# Shaping an antibody against ExsC

The binder covers a largely helical surface of ExsC, a transcriptional anti-antiactivator from Pseudomonas aeruginosa. This surface mixes aromatic and aliphatic side chains with polar and charged ones.

Target sequence: MDLTSKVNRLLAEFAGRIGLPSLSLDEEGMASLLFDEQVGVTLLLLAERERLLLEADVAGIDVLGEGIFRQLASFNRHWHRFDLHFGFDELTGKVQLYAQILAAQLTLECFEATLANLLDHAEFWQRLLPCDSDREAVAAVGMRV

Starting antibody Fv: VH: QVQLQESGPGLVKPSETLSLTCTVSGFSRFAYDSHWVRQAPGKGLEWLGVINALGNTYYNTPFTSRLTISVDTSKNQFSLKLSSVTAADTAVYYCARGNSFFIEHWGQGTLVTVSS VL: EIVLTQSPDFQSVTPKEKVTITCRASQSVIFPAHWYQQKPDQSPKLLIKHASELLSGIPSRFSGSGSGTDFTLTINSLEAEDAATYYCQQDYFIPYTFGQGTKLEIK

Predicted starting complex, target first:
């Protein structure tokens, strides 16, 4: 079974467990999910690198103060503890958290555990950093000032 | 609702192995971290260690040579073994579960006395 | 190892008074501390996660704040059932550590 088929079979099994009608990679090797109407996660199959990348949206770059990047870099220093690291998506201007799963380690249990860890941290960082819903509501009120 | 219950002998002789099991009822959508925490009589909480959903273990430094935490997923249980116990290991032992950050669910605790 | 030092160790308090408990970490922690309540002969109970987020079912008289090295738990108007020992906890560095505890008693 090729890697794309293995991933799609795993994603179908996961979708059944969480009550989605279907979940599969598109022709670009990507799939997108939105958890609790708040945390967007993109799956990307890096076939040549034999791994699945999980990407969670955390904040927009335009709402971050200069000092916050020091905190993000400090977190990244310890990436090996959390199996997560921050990055910046230049196309969308978003700060994201990333996790990876090697194809050799890709099981439903590993995927679920990795995703749970990613979601826990993304939710925490969204609350610590300005989040879209709270910031947009406050910004709308503040713009009247 | 997630519920946790410790079980095992309440009395252990010095130099022997303390062995406890935590039985979990209730369901999670994904995965949990499973912890052991203890509290000597009249003292504060001491974190012993954790096993995560991937089976990786992290132990508090004084216990790295004596402590084993393991999981039996078929029985929805996780276990503690602490070898070479002394009177200093007399404590209430709690099993607990949480997410990547904090402990949310605690067992009732079980007193283990180390005595001749 | 990160040492969490709570203050005070013990306080006898009158109902309806405001109580403030502090927790100081020996090094800065990116993940804000959590607060647990332990009533006599009971298991610990998570009150506040991430320094300031109250768990569902926790009375609004409890609040928390802080970041880095300094964290505070406040009970705005103490009630008799709040007599307990309170612990802060950090989970950023391994080993995870608890503060030594703050015991509150009624008068």
């Amino acid at each position: 079974m090729d890697l794309t088929s293995k991933v799609n079979r795993l994603l179908a099994e996961f979708a059944g467990r969480i009550g989605l009608p279907s979940l599969s990679l598109d022709e670009e090797g990507m799939a997108s999910l939105l958890f609790d109407e708040q945390v967007g996660v993109t799956l990307l199959l890096l076939a040549e690198r034999e791994r699945l990348l999980l990407e969670a949206d955390v904040a927009g770059i335009d709402v971050l103060g200069e000092g916050i990047f020091r905190q993000l870099a400090s977190f990244n220093r310890h990436w090996h503890r959390f199996d997560l690291h921050f990055g910046f998506d230049e196309l969308t201007g978003k700060v994201q958290l990333y996790a990876q799963i090697l194809a050799a380690q890709l099981t439903l249990e590993c995927f679920e555990a990795t995703l749970a860890n990613l979601l826990d941290h993304a939710e925490f960082w969204q609350r610590l950093l300005p989040c879209d819903s709270d910031r947009e509501a406050v910004a709308a009120v503040g713009m009247r000032v | 609702q997630v519920q946790l219950q410790e079980s095992g002998p309440g009395l252990v002789k010095p130099s022997e192995t303390l062995s406890l099991t935590c039985t979990v009822s209730g369901f999670s959508r994904f995965a949990y971290d499973s912890h052991w925490v203890r509290q000597a009589p009249g003292k504060g909480l001491e974190w012993l260690g954790v096993i995560n959903a991937l089976g990786n273990t992290y132990y508090n430094t004084p216990f790295t040579s004596r402590l084993t935490i393991s999981v039996d997923t078929s029985k929805n249980q996780f276990s503690l073994k602490l070898s070479s116990v002394t009177a200093a290991d007399t404590a209430v032992y709690y099993c607990a579960r949480g997410n990547s950050f904090f402990i949310e669910h605690w067992g009732q605790g079980t007193l283990v006395t180390v005595s001749s | 190892e990160i040492v969490l030092t709570q203050s005070p160790d013990f306080q006898s308090v009158t109902p309806k008074e405001k109580v403030t408990i502090t927790c100081r970490a020996s090094q800065s922690v990116i993940f804000p501390a959590h607060w647990y309540q332990q009533k006599p002969d009971q298991s610990p109970k998570l009150l506040i996660k991430h320094a300031s987020e109250l768990l569902s079912g926790i009375p609004s008289r409890f609040s928390g704040s802080g970041s880095g090295t300094d964290f505070t738990l406040t009970i705005n108007s103490l009630e008799a059932e709040d007599a307990a020992t309170y612990y802060c906890q950090q989970d950023y560095f391994i080993p995870y550590t608890f503060g030594q505890g703050t015991k509150l008693e009624i008068k």

Binder residues are marked heavy or light, and all others belong to ExsC. Numbering runs sequentially along each chain rather than following an antibody scheme. All structures, and all verdicts on whether binding rises, falls or holds, are computed rather than measured. Each variant is built on the working design, the best so far, and compared with it.

## Heavy S100Y

If I introduce heavy S100Y, does predicted binding go down? Yes, it drops sharply. Heavy Ser100, in CDR-H3, hydrogen-bonds to target Asn117 and Asp120. The tyrosine variant cannot be placed reliably on ExsC, so its contacts are unknown. Perhaps the long ring cannot put its hydroxyl where serine does.

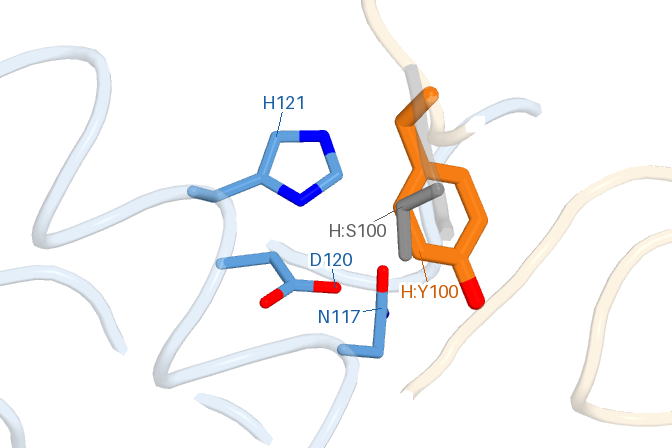
Heavy S100Y, with the old side chain gray, the new one orange, and target Asn117, Asp120 and His121 blue. These views use one predicted model apiece and draw its polar contacts as dashes; the text goes by what most predictions agree on, which may be fewer bonds.

## Light F31S

Could light F31S give the binder a tighter hold? No, the modelled hold stays similar. Light Phe31, in CDR-L1, nestles against target Phe75, Phe82, His121 and Phe124, whereas serine only grazes Phe124. New heavy-chain contacts with Leu119, Arg144 and Val145 may offset the loss. Phenylalanine stays.

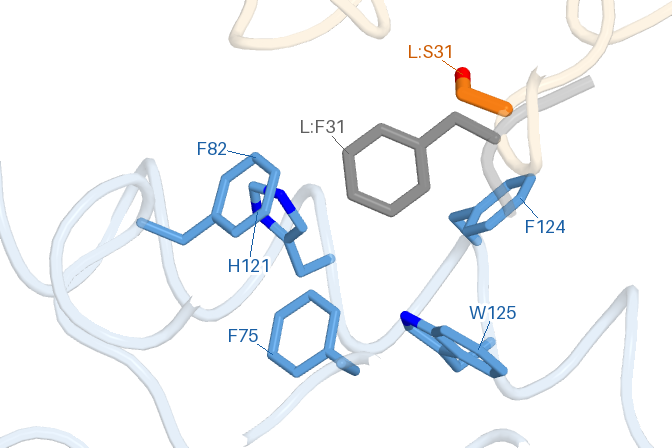
Light F31S with target Phe75, Phe82, His121 and Phe124.

## Light E53Y

Does the light E53Y variant enhance binding? No, predicted binding is essentially unaltered. Light Glu53, in CDR-L2, forms a salt bridge with target Arg127. Tyrosine gives up the charge pairing but still lies against the arginine, suggesting that the bridge is dispensable. The swap is set aside.

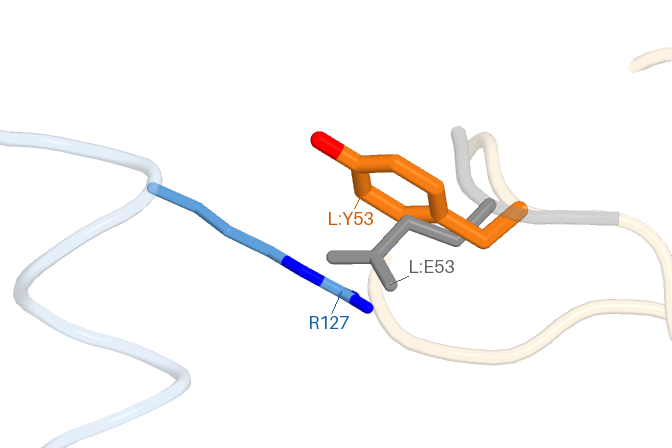
Light E53Y with target Arg127.

## Heavy S100R

Rate heavy S100R: helps, hurts, or neutral? It hurts badly in the prediction. Arginine might seem a natural partner for target Asp120, but no trustworthy bound arrangement emerges. Opposite charge is apparently no substitute for serine's short-range hydrogen bonds.

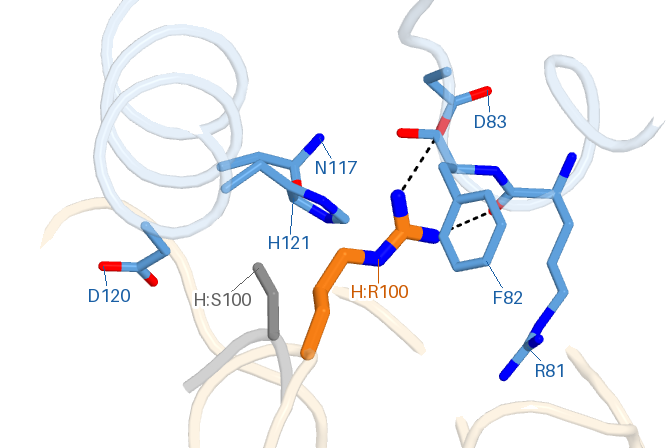
Heavy S100R with target Asp83, Asn117, Asp120 and His121.

## Heavy L54G/light I94G

Would heavy L54G/light I94G be a stronger or a weaker candidate? Weaker, the computation suggests. Heavy Leu54, in CDR-H2, rests on target Cys110 and Ala113, and light Ile94, in CDR-L3, on Arg81. The glycines merely brush Asp83 and Arg81, respectively. The binder shifts, and heavy Phe30 leaves Phe14, Glu112 and Ala116. Neither swap can be blamed alone.

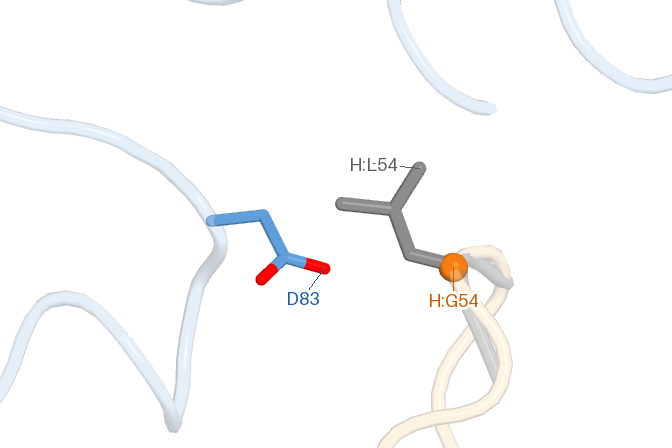
Heavy L54G with target Asp83, the old binder overlaid on the new pose.

## Light F93Y

So if I introduce light F93Y, does binding go down? No, it is predicted to hold steady. Light Phe93, in CDR-L3, scarcely reaches target Arg81, and tyrosine scarcely reaches His78. The added hydroxyl probably has little to engage, and the working design is unchanged.

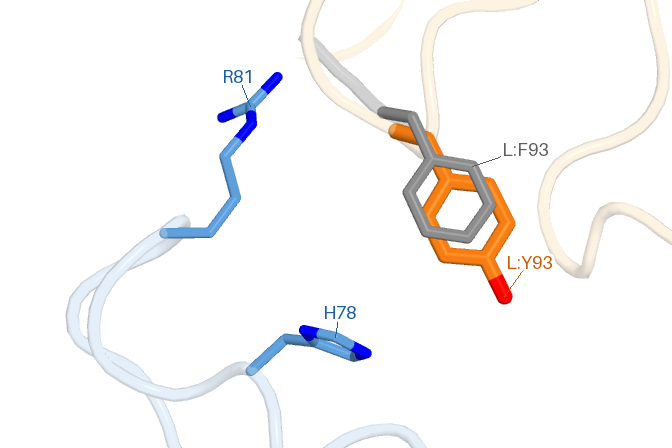
Light F93Y with target His78 and Arg81.

## Heavy A31F

Could heavy A31F tighten the hold on ExsC? No, a looser hold is expected. Heavy Ala31, in CDR-H1, sits against target Ala113. Phenylalanine also reaches Ala116 and Asn117, but heavy Phe30 loses Phe14 and Ala116, and heavy Asn99 loses Asp120. The ring seems to win contacts at its neighbours' expense.

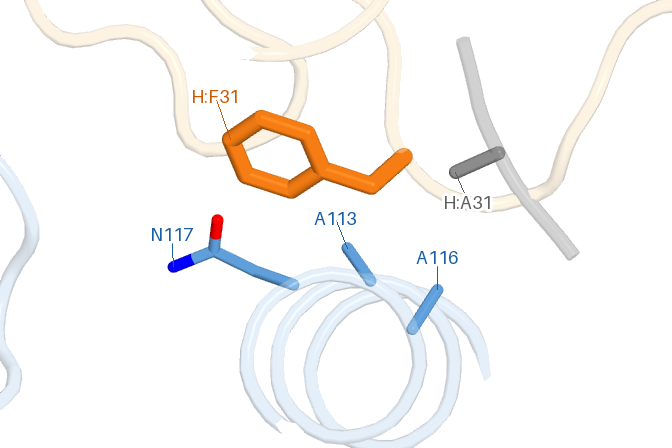
Heavy A31F with target Ala113, Ala116 and Asn117.

## Heavy S100H/light I94Q

Does heavy S100H/light I94Q enhance binding? No, computed binding is about the same. Like serine, heavy His100 hydrogen-bonds to target Asp120 through side chain and backbone, although it only leans on Asn117. Light Gln94 gives up most of isoleucine's contact with Arg81, and the binder shifts. Keeping the Asp120 bonds may make histidine tolerable, but the swaps could also offset each other. Neither is kept.

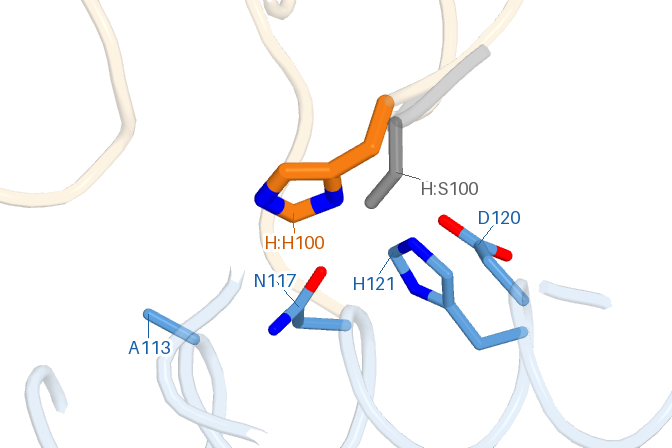
Heavy S100H with target Ala113, Asn117, Asp120 and His121.

## Light I94S

Does light I94S help, hurt, or make no difference? It helps predicted binding and joins the working design. Isoleucine lies against target Arg81, whereas serine has no lasting target contact, and light Tyr92 loses its backbone hydrogen bond to Arg81. These contacts do not explain the gain.

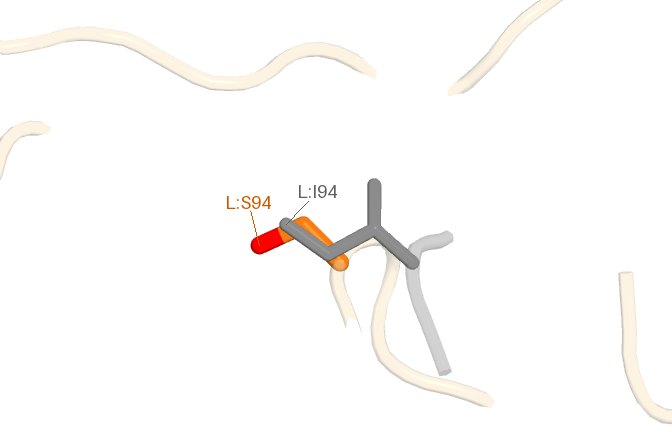
Light I94S, the old binder overlaid on the new pose, with no target residue near enough to draw.

## Heavy L54R/N56K

Would heavy L54R/N56K make a stronger or a weaker candidate? Stronger, by prediction, and both CDR-H2 swaps are carried forward. Where leucine offers only nonpolar contact, heavy Arg54 keeps target Ala113, hydrogen-bonds to Asn117 and forms a salt bridge with Asp83. Heavy Lys56, replacing an asparagine with no steady partner, also pairs with Asp83. Positive charge around this carboxylate plausibly explains the gain, though the credit cannot be divided.

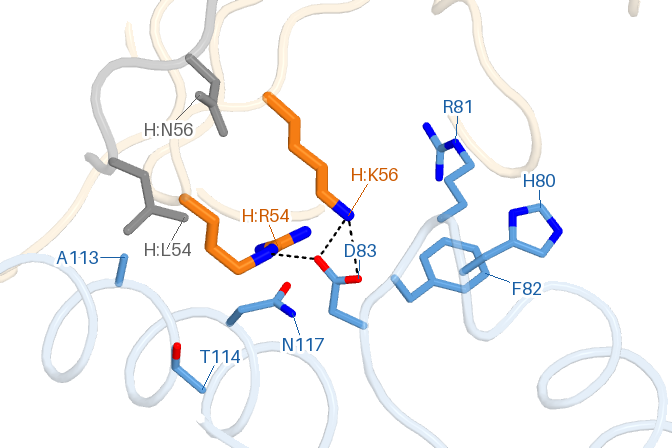
Heavy L54R/N56K with target residues including Asp83, Ala113 and Asn117.

## Heavy A31T

If I introduce heavy A31T, does predicted binding go down? Yes, steeply. Alanine's close contact with target Ala113 gives way to glancing ones with Glu109 and Ala113. Heavy Ala53 also leaves Ala113, and heavy Arg29 loses a salt bridge to Asp120. The site seems to suit a tiny side chain, accommodating neither a branch nor a ring well.

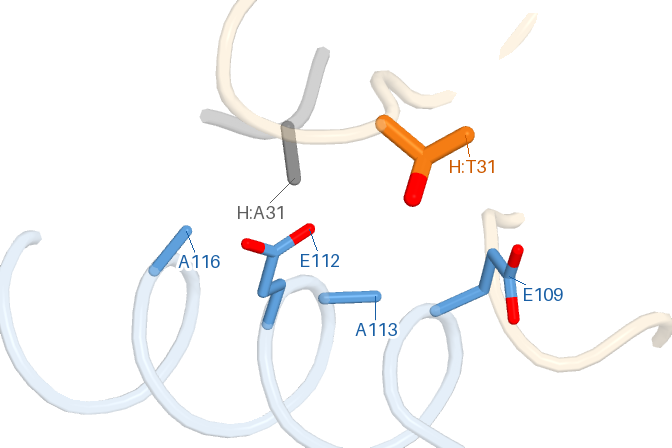
Heavy A31T with target Glu109, Glu112, Ala113 and Ala116.

## Light F93Y

Could light F93Y give the current working design a tighter hold? No, the predicted hold again stays similar. Light Phe93 now rests on target His78, while tyrosine only skims Arg81. The hydroxyl still finds no evident partner, and phenylalanine remains.

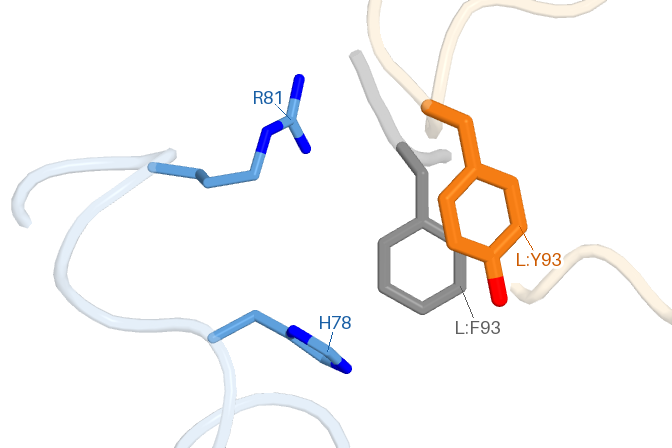
Light F93Y with target His78 and Arg81.

## Heavy S100R

Does heavy S100R enhance binding in this newer setting? No, it reduces modelled binding. Arginine lies along target Asp120 and His121 and keeps the backbone bond to Asp120, but serine's side-chain bonds to Asn117 and Asp120 vanish. Heavy Arg54 also loses its bonds to Asp83 and Asn117, so the damage appears to spread through the polar network.

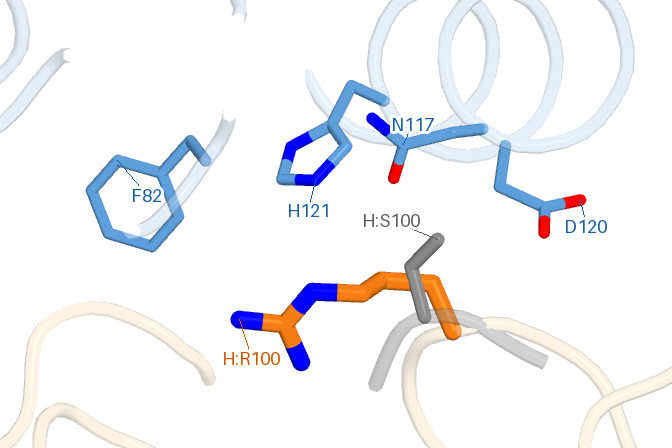
Heavy S100R with target Phe82, Asn117, Asp120 and His121.

## Light I30F

Rate light I30F: helps, hurts, or neutral? Neutral, as computed. Light Ile30, in CDR-L1, touches target Trp125, and phenylalanine extends that contact to Gln71 and Phe75. Covering more of this patch evidently adds little, and the swap is not retained.

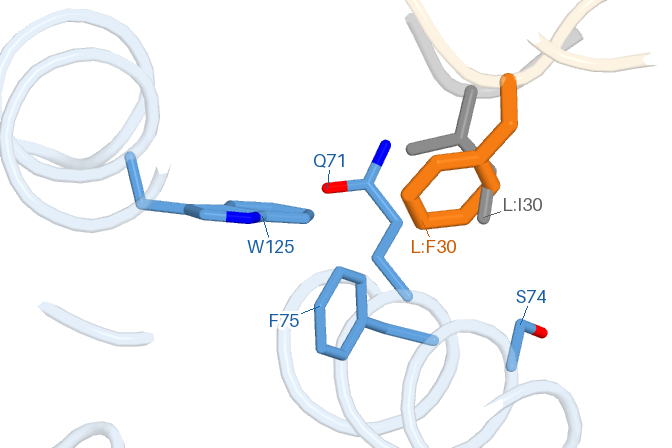
Light I30F with target Gln71, Ser74, Phe75 and Trp125.

## Heavy F101Q

Would heavy F101Q be a stronger or a weaker candidate? Far weaker, the prediction says. Heavy Phe101, in CDR-H3, spans target Asp120, His121 and Phe124. Glutamine still meets Asp120 and His121 but loses Phe124. A flexible polar amide is probably a poor replacement for a flat ring among these aromatic residues.

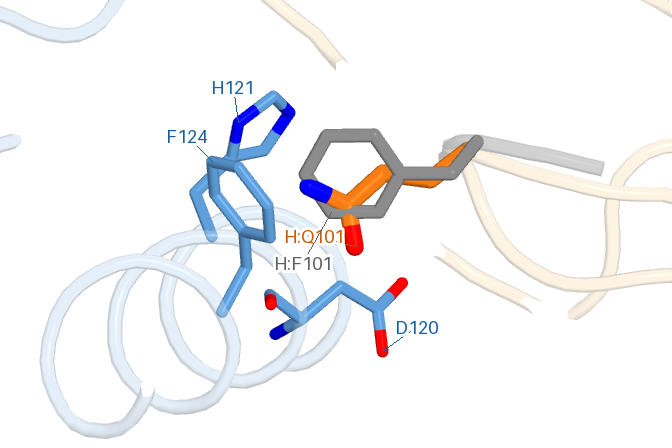
Heavy F101Q with target Asp120, His121 and Phe124.

## Light I30A

So if I introduce light I30A, does binding go down? No, it is predicted to rise slightly, and the swap is kept. Alanine gives up isoleucine's contact with target Trp125 and only grazes Phe124. Bulk seems unnecessary here, though the contacts do not account for the small gain.

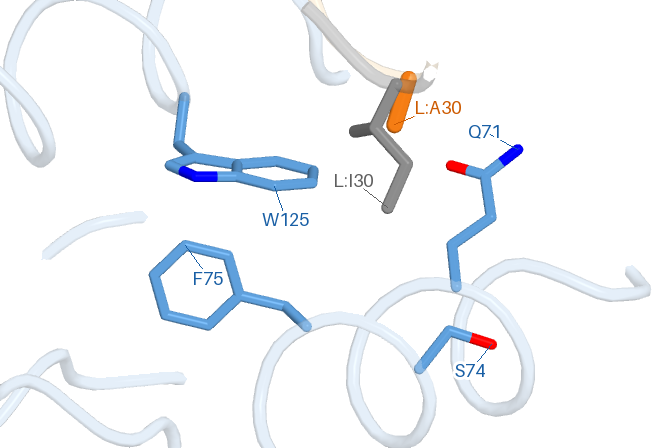
Light I30A with target Gln71, Ser74, Phe75 and Trp125.

## What ExsC wants from a binder

The best design overall carries heavy L54R/N56K and light I30A/I94S. It is predicted to bind far better than the start, with a confidently modelled interface.

Final sequence: VH: QVQLQESGPGLVKPSETLSLTCTVSGFSRFAYDSHWVRQAPGKGLEWLGVINARGKTYYNTPFTSRLTISVDTSKNQFSLKLSSVTAADTAVYYCARGNSFFIEHWGQGTLVTVSS VL: EIVLTQSPDFQSVTPKEKVTITCRASQSVAFPAHWYQQKPDQSPKLLIKHASELLSGIPSRFSGSGSGTDFTLTINSLEAEDAATYYCQQDYFSPYTFGQGTKLEIK

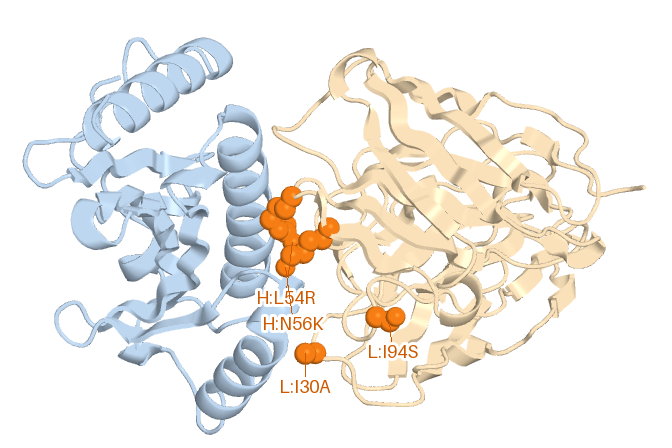
The whole final complex, with ExsC pale blue, the binder pale orange and the side chains that differ from the start as orange spheres.

The predictions favor a CDR-H3 with serine at heavy 100, hydrogen-bonded to target Asn117 and Asp120, and an aromatic ring at heavy 101, against His121 and Phe124. They also favor alanine at heavy 31, facing Ala113, and positive side chains at heavy 54 and 56, tested as a pair, around Asp83. Heavy Phe30, never swapped, occupies a hydrophobic patch that includes Phe14, Ile18, Phe35 and Leu115.

The light chain appears more forgiving. Serine is preferred to isoleucine at light 94, and alanine has a slight edge at light 30, while removing the ring at light 31 or the charge at light 53 changes little.

The predictions argue against tyrosine or arginine at heavy 100, glutamine at heavy 101, phenylalanine or threonine at heavy 31, and paired glycines at heavy 54 and light 94. Extra contact alone is a poor guide to predicted binding, so check what each swap costs its neighbours.